Researcher: The target is a nucleotidyltransferase domain-containing protein from Mucilaginibacter: MDAIVADNLEEIKLLMQKHGVVKASLFGSAAKDTMTAESDVDFLVNFDSGLSIAEYGDNYFELIYALENLLQREVEIIAEKTLSNPYLIESINNSKVSLL

The starting antibody Fv, numbered sequentially along each chain, is: VH: EVQLLESGGGLVRPGGSLRLSCAASEFTLGIYEFVWVRQAPGKGLEWVSAIILGSILKYYADSVKSRFTISRDNSKNTLYLQMNSLRAEDTAVYYCARSRARQMGRIPLWGRGTLVTVSS VL: QSVLTQPPSVSAAPGQKVAVSCSGSSSNIGKGRVSWYQQLPGTAPKLLIYDKNKPPSGIPDRFSGSKSGTSATLGITGLQTGDEADYYCGTLDRSLRPNVFGGGTRLTVL

Here is the predicted structure of the unmutated complex.
Amino acid sequence: MDAIVADNLEEIKLLMQKHGVVKASLFGSAAKDTMTAESDVDFLVNFDSGLSIAEYGDNYFELIYALENLLQREVEIIAEKTLSNPYLIESINNSKVSLL
Amino acid sequence: EVQLLESGGGLVRPGGSLRLSCAASEFTLGIYEFVWVRQAPGKGLEWVSAIILGSILKYYADSVKSRFTISRDNSKNTLYLQMNSLRAEDTAVYYCARSRARQMGRIPLWGRGTLVTVSS
Amino acid sequence: QSVLTQPPSVSAAPGQKVAVSCSGSSSNIGKGRVSWYQQLPGTAPKLLIYDKNKPPSGIPDRFSGSKSGTSATLGITGLQTGDEADYYCGTLDRSLRPNVFGGGTRLTVL
């Protein structure tokens, strides 16, 4: 796990919970410790199923903005429920690190 | 080369319908976010619709809300814009584009556009 | 009317420099990131500047962006006849949620 995530782990968890995330994992180059200057920080998340569509949208965007402000790097959030490509799912599962 | 290619434009009378397609090549739709942007003849760019988080969140400009429906079919690697109850003011070149939701104003990959003409 | 205001046209001679302004508000440019797009005649828009001042790969260094308060500026130095195009600023408006674009600025190289 790259230091950018490890050094900010508690604040990342608080932001996730504040925005309705019930499960979160780090994946991609940050999880594999292979980040470059151009790498995004990639999170796989599950949002609380009780959120309305409007709440889901608000929380998704506000979480991205808050994490990008905290980490000073581009952040990508992928909702686990949107994954359907088996090769992508396998790749994520092979590298992911649980955060929440 | 990574590309988006729109099709399905044409001439239609007011009140009619069209479905635009946007085929992705050399990348899969996957986790990417997509927008439709239109440009009326001689006018500027106007955002129309967005689809993000797969298909969980769909957004529409007020001018097209309830008349247009954005969708995607991952098995065909294609985005769609269903346009119903078309009006003369919907006449424009329609671009599909790949966006990143966290930066809705950043649109790095654009298709070539397809012309929709709504006229009697 | 566009939420982002751009001058309708600007012009300068080859080799000179020009600035294209984009005025917005605290809910868009003031809080968001600004991008600039070039549209050559008869073509689709192309992203020039991302995150106010970062060009994508393949964009010459003579294109630059800056942001101050609720305004953004696209700077072009060493103007070439091939730079003659329409230029759009764009950003997210958090109060409206949709992408917003300026009305566009036509650059003429005389």

Modeller: All structures and binding outcomes here are computer predictions, not measurements.

Researcher: Does changing VH isoleucine 52 to tyrosine and VH serine 55 to alanine leave binding intact?

Modeller: Yes, predicted binding is essentially untouched, so the start remains the running best. In CDR-H2, Ile52 lies against the target's Tyr60 and Phe61, while Tyr52 keeps only Phe61. VH Glu33 gains a hydrogen bond to Tyr60, perhaps compensating. Neither residue at VH 55 makes lasting contact.

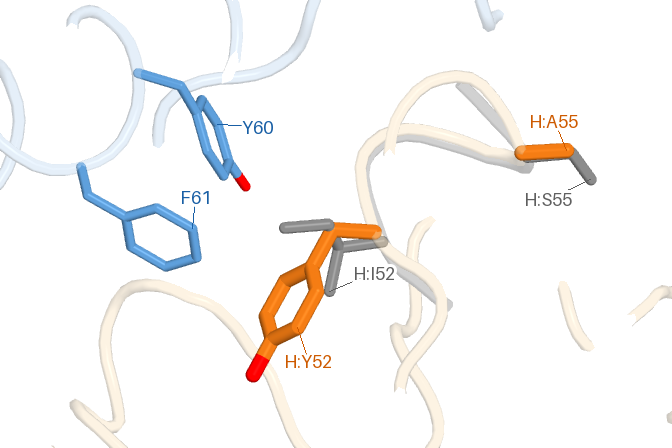
VH isoleucine 52 to tyrosine and serine 55 to alanine near target Tyr60 and Phe61, with old side chains gray, new ones orange and target residues blue. These views use one predicted model apiece and draw its polar contacts as dashes; some don't hold up in repeat predictions, and the text doesn't count them.

Researcher: Is the mutant with VH leucine 53 to valine, leucine 57 to serine and glutamine 103 to arginine worse than the running best?

Modeller: Yes, it is predicted to be far worse. The leucines cover the target's helical Tyr56, Gly57 and Tyr60, while Gln103 only grazes its Glu68 and Glu74. Smaller side chains may uncover that helix, but the mutant has no reliable pose to confirm it.

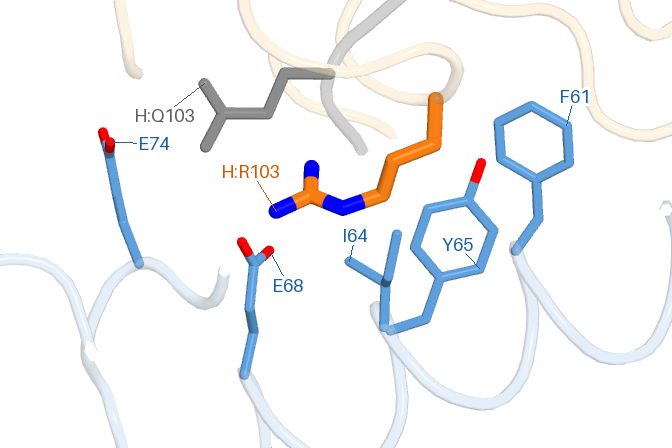
VH glutamine 103 to arginine, laid onto the earlier pose near target Tyr65, Glu68 and Glu74.

Researcher: VH isoleucine 31 to glutamine with VL arginine 33 to lysine: good idea or bad?

Modeller: Neither; modelled binding holds steady, and we keep the start. In CDR-H1, Gln31 gives up isoleucine's contact with target Ile78, but hydrogen-bonds to Thr82 and rests against Leu83 and Leu88. VL Lys33 loses arginine's salt bridge to target Glu68. Gain and loss may cancel.

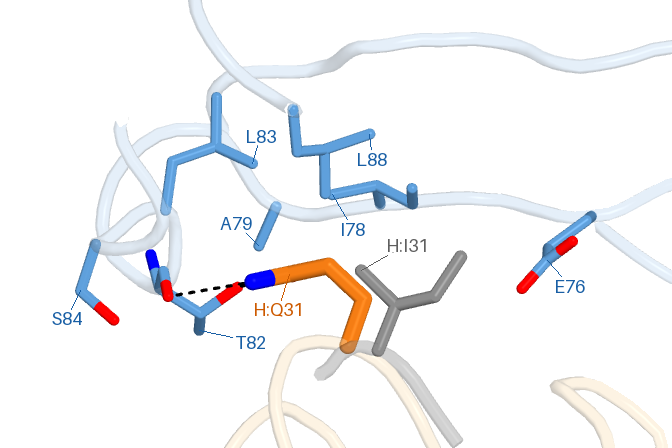
VH isoleucine 31 to glutamine near target Ile78, Thr82, Leu83 and Leu88.

Researcher: Could VH leucine 57 to aspartate, alanine 101 to phenylalanine and arginine 106 to asparagine weaken the interaction?

Modeller: Yes, the prediction is much weaker. Originally these touch target Gly57, sit against Tyr60 and pair with Glu74, respectively. The new placement is uncertain, but adding negative charge and removing positive charge probably suits this acidic surface poorly, and phenylalanine may crowd Tyr60.

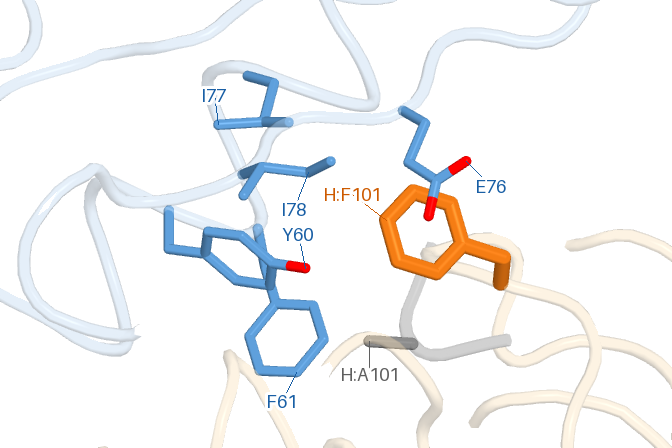
VH alanine 101 to phenylalanine, laid onto the earlier pose near target Tyr60 and Phe61.

Researcher: Should we consider VH glutamate 33 to glutamine with VH tyrosine 59 to arginine a downgrade?

Modeller: Yes, a predicted downgrade. Glu33 only brushes target Tyr60, whereas Tyr59 packs against target Phe61. Losing that ring-to-ring contact may matter, though the new contacts are unclear and either change could be responsible.

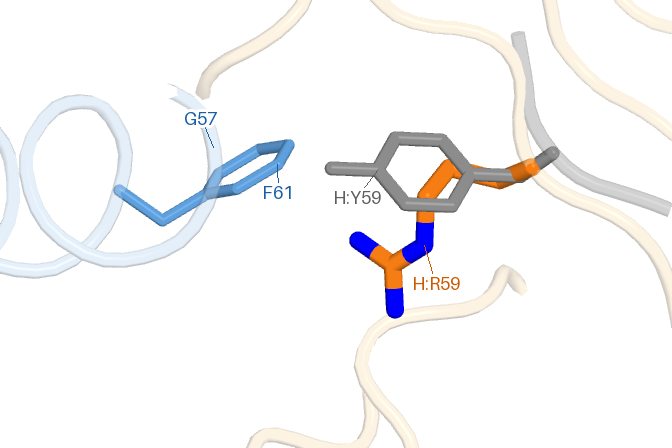
VH tyrosine 59 to arginine near target Gly57 and Phe61.

Researcher: VH isoleucine 52 to leucine, leucine 57 to isoleucine and alanine 101 to aspartate: keep or toss?

Modeller: Toss; computed binding worsens sharply, with no dependable pose. The first two changes reshape hydrophobic side chains over target Gly57, Tyr60 and Phe61. The third puts a charge where alanine meets Tyr60, near the target's acidic residues. That looks costliest, but it isn't tested alone.

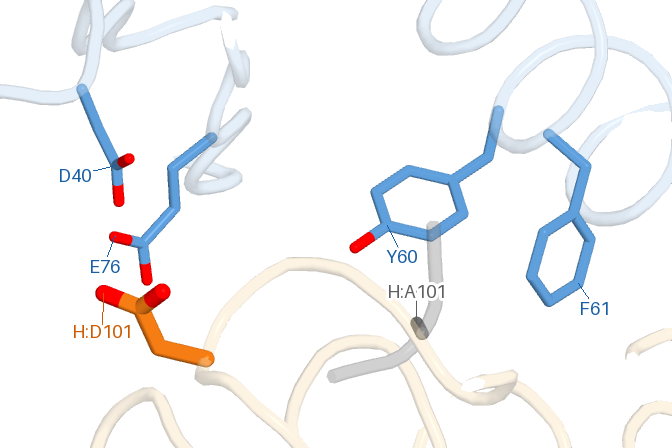
VH alanine 101 to aspartate, laid onto the earlier pose near target Asp40, Tyr60 and Glu76.

Researcher: Does binding survive VH arginine 100 to threonine, VH arginine 102 to isoleucine and VL leucine 92 to isoleucine?

Modeller: It is predicted to suffer. In CDR-H3, Arg100 pairs with target Asp40 and Glu76, while Arg102 pairs with Asp40, Glu68 and Glu74 and hydrogen-bonds to the Val75 backbone. VL Leu92 touches target Tyr65. The mutant's pose is unsettled, but neutral replacements cannot form those salt bridges, a likely cost.

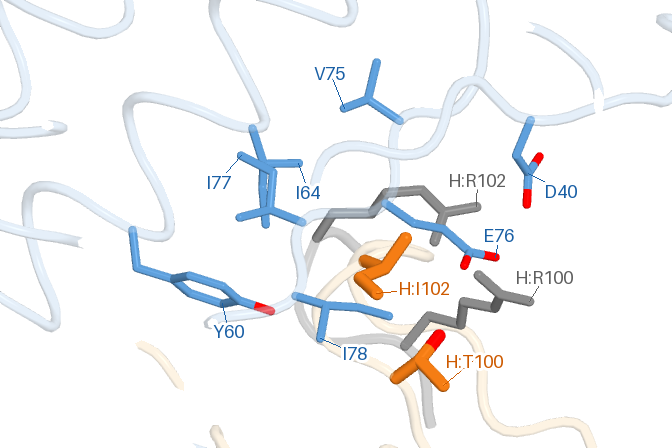
VH arginine 100 to threonine and arginine 102 to isoleucine near target Asp40, Val75 and Glu76.

Researcher: Is VH glycine 54 to tyrosine with VH alanine 101 to methionine worse than the running best?

Modeller: Yes, worse in the model. Gly54 skims target Thr82, and Ala101 sits against target Tyr60. Both spots may lack room for more bulk, though no trustworthy pose shows a clash.

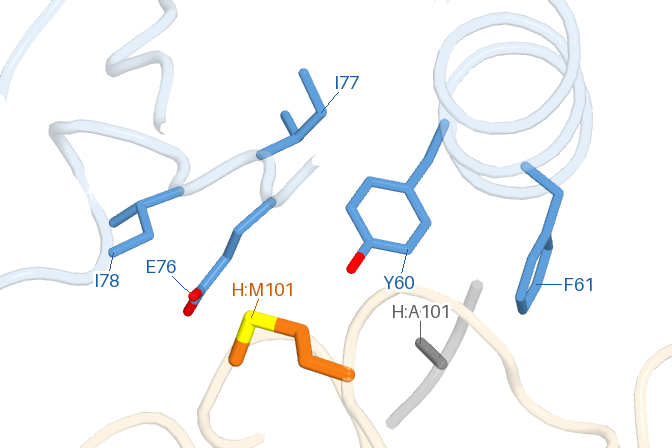
VH alanine 101 to methionine near target Tyr60, Phe61 and Ile78.

Researcher: Is VH tyrosine 59 to proline a good idea or a bad one?

Modeller: Bad; predicted binding drops. Proline removes the aromatic ring lying against target Phe61 and may also distort the backbone, though its placement is uncertain. As with arginine here, losing the tyrosine is a plausible cause.

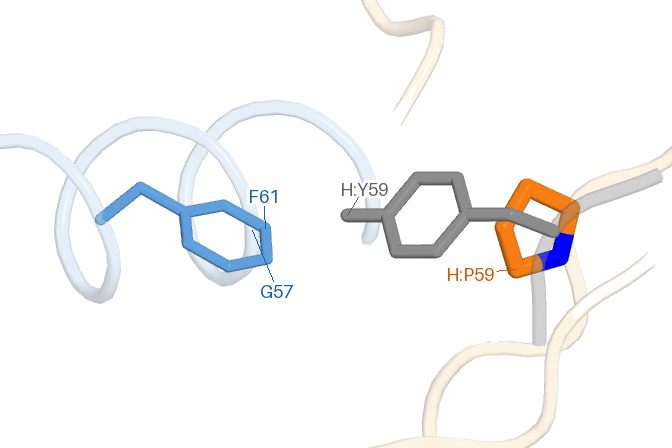
VH tyrosine 59 to proline near target Gly57 and Phe61.

Researcher: Could VH methionine 104 to arginine with VL lysine 31 to serine weaken the interaction?

Modeller: Unlikely; it is expected to strengthen it, and this becomes the running best. Met104 touches target Phe61. Arg104 keeps that contact and adds packing and a hydrogen bond with target Tyr60, as its long chain and polar tip allow. VL 31 makes no persistent contact either way, so arginine is the likelier contributor, though that is unproven.

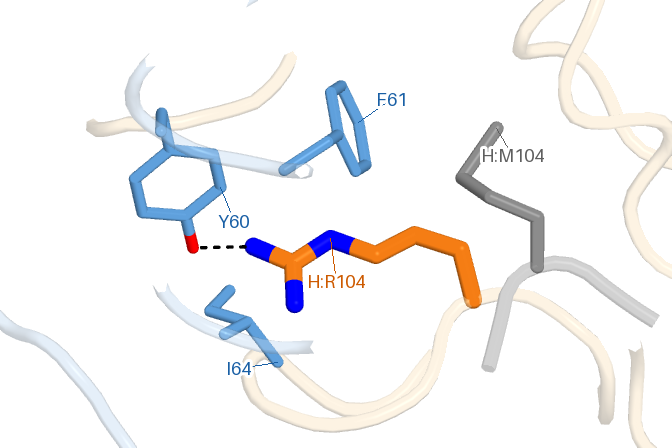
VH methionine 104 to arginine near target Tyr60, Phe61 and Ile64.

Researcher: Would VH leucine 57 to asparagine, tyrosine 59 to tryptophan and arginine 100 to lysine be a downgrade?

Modeller: Yes, a large one by prediction. The original residues meet target Gly57, Phe61 and Asp40, respectively. Tryptophan stays aromatic and lysine stays positive, but their shapes differ, and asparagine is polar where leucine is greasy. Without a credible pose, the contacts cannot apportion the loss.

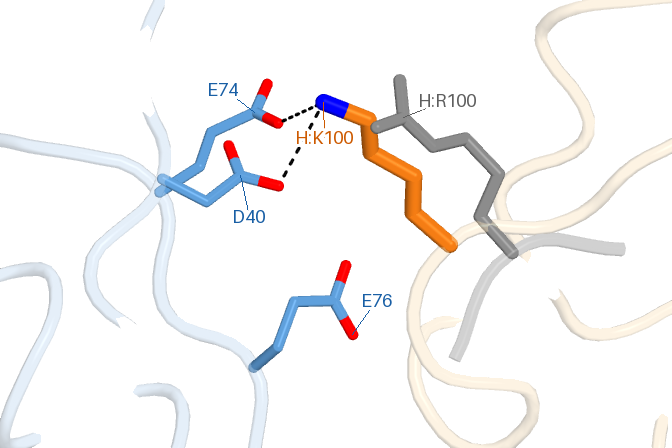
VH arginine 100 to lysine near target Asp40, Glu74 and Glu76.

Researcher: VH leucine 53 to serine: keep or toss?

Modeller: Keep; predicted binding improves, giving a new running best. Leucine packs against target Tyr56 and Tyr60. Serine still touches Tyr60 but hydrogen-bonds to Tyr56, and VH Leu57 now reaches both rings. VL Arg33 also gains a salt bridge to target Glu74. A small hydroxyl side chain may let the loop settle better, which valine, in the earlier triple mutant, may not.

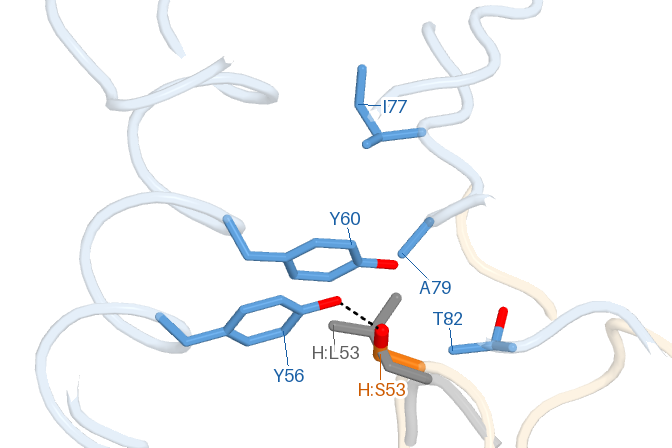
VH leucine 53 to serine near target Tyr56, Tyr60 and Thr82.

Researcher: Do VH isoleucine 52 to tyrosine, VL leucine 92 to phenylalanine and VL arginine 97 to tyrosine leave binding intact?

Modeller: Yes, and they improve it in the model, so all three carry forward. VH Tyr52 again keeps target Phe61 and lets go of Tyr60. In CDR-L3, Phe92 meets Phe61, where leucine met target Tyr65. VL Tyr97 loses arginine's contact with Phe61 and its salt bridge to target Asp58. Meanwhile, VH Ala101 gains contact with Tyr60, and VH Arg102 with target Glu74 and Val75. Surrounding Phe61 with rings may help, but no single change can claim the gain.

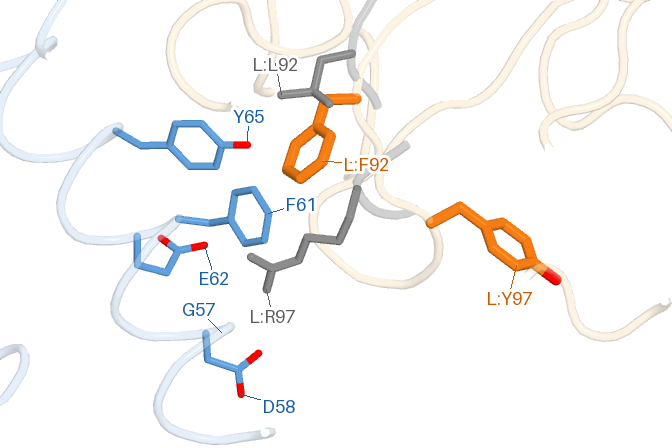
VL leucine 92 to phenylalanine and arginine 97 to tyrosine near target Asp58, Phe61 and Tyr65.

Researcher: Is VH glutamine 103 to valine worse than the running best?

Modeller: Yes, it is predicted to bind less well. Glutamine has no stable contact, while valine touches target Tyr65. But VH Ala101 leaves target Tyr60 and Phe61, and VH Arg102 loses target Asp40. The branched side chain may shift CDR-H3, costing more than new salt bridges from VH Arg100 and Arg104 repay.

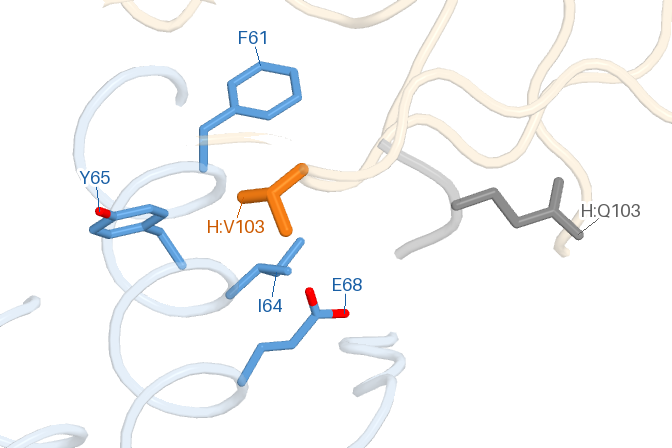
VH glutamine 103 to valine, with the old binder laid onto the new pose near target Phe61 and Tyr65.

Researcher: VH serine 55 to alanine with VH isoleucine 56 to glycine: good idea or bad?

Modeller: Bad; computed binding falls. Ile56 nestles against target Tyr56, Lys81 and Thr82, while glycine scarcely reaches Thr82. Unlike serine, Ala55 touches target Tyr60 and makes a backbone hydrogen bond to Tyr56, and VH Gly54 gains backbone bonds too. However, VH Glu33 and Ser53 lose their hydrogen bonds to the two tyrosines, suggesting the loop rearranges.

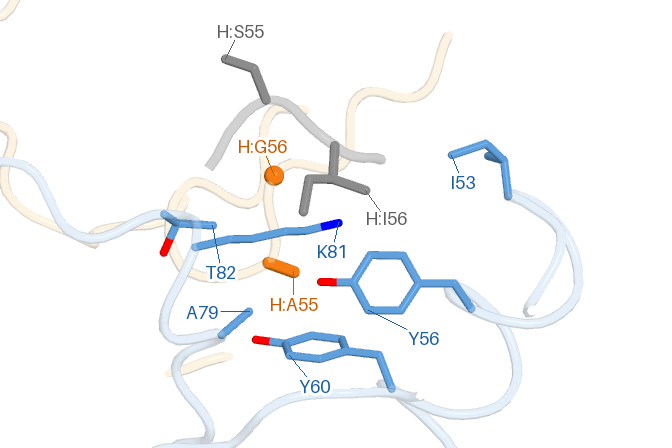
VH serine 55 to alanine and isoleucine 56 to glycine near target Tyr56, Tyr60 and Thr82.

Researcher: Could VH isoleucine 56 to glycine alone weaken the interaction?

Modeller: Yes, it likely weakens it greatly. The same packing and tyrosine hydrogen bonds vanish, despite new backbone bonds to target Ala79 and Thr82. Isoleucine's bulk seems to anchor CDR-H2, and Ala55 apparently cushions its loss in the double mutant.

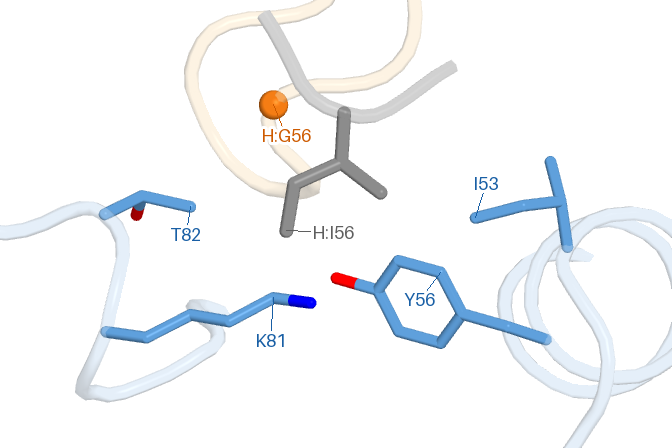
VH isoleucine 56 to glycine near target Tyr56, Lys81 and Thr82.

Researcher: Which design is best overall?

Modeller: The one with VH Tyr52, Ser53 and Arg104 and VL Ser31, Phe92 and Tyr97. It has a confident modelled interface and is predicted to bind far better than the start: VH: EVQLLESGGGLVRPGGSLRLSCAASEFTLGIYEFVWVRQAPGKGLEWVSAIYSGSILKYYADSVKSRFTISRDNSKNTLYLQMNSLRAEDTAVYYCARSRARQRGRIPLWGRGTLVTVSS VL: QSVLTQPPSVSAAPGQKVAVSCSGSSSNIGSGRVSWYQQLPGTAPKLLIYDKNKPPSGIPDRFSGSKSGTSATLGITGLQTGDEADYYCGTFDRSLYPNVFGGGTRLTVL

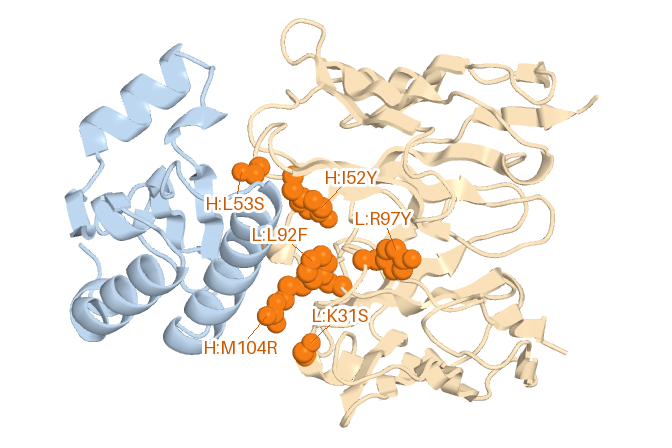
The final complex, target pale blue and binder pale orange, with side chains that differ from the start as orange spheres.

Researcher: What does this target want from a binder?

Modeller: The predictions favor covering its aromatic helix and pairing with its acids. Target Phe61 takes rings from VH Tyr52, VH Tyr59 and VL Phe92. Target Tyr56 and Tyr60 take hydrogen bonds from VH Ser53 and Glu33, plus nonpolar packing from VH Ile56, Leu57 and the small Ala101. Arginines at VH 100, 102, 104 and 106 and VL 33 and 94 meet target Asp40, Glu62, Glu68, Glu74 and Glu76, with VH Arg104 now bridging to Glu68 and lying against Tyr65.

Single changes argue against glycine at VH 56, proline at VH 59 and valine at VH 103. Combined changes suggest, less firmly, avoiding bulk or negative charge at VH 101, replacement of VH Leu57, and loss of the CDR-H3 arginines.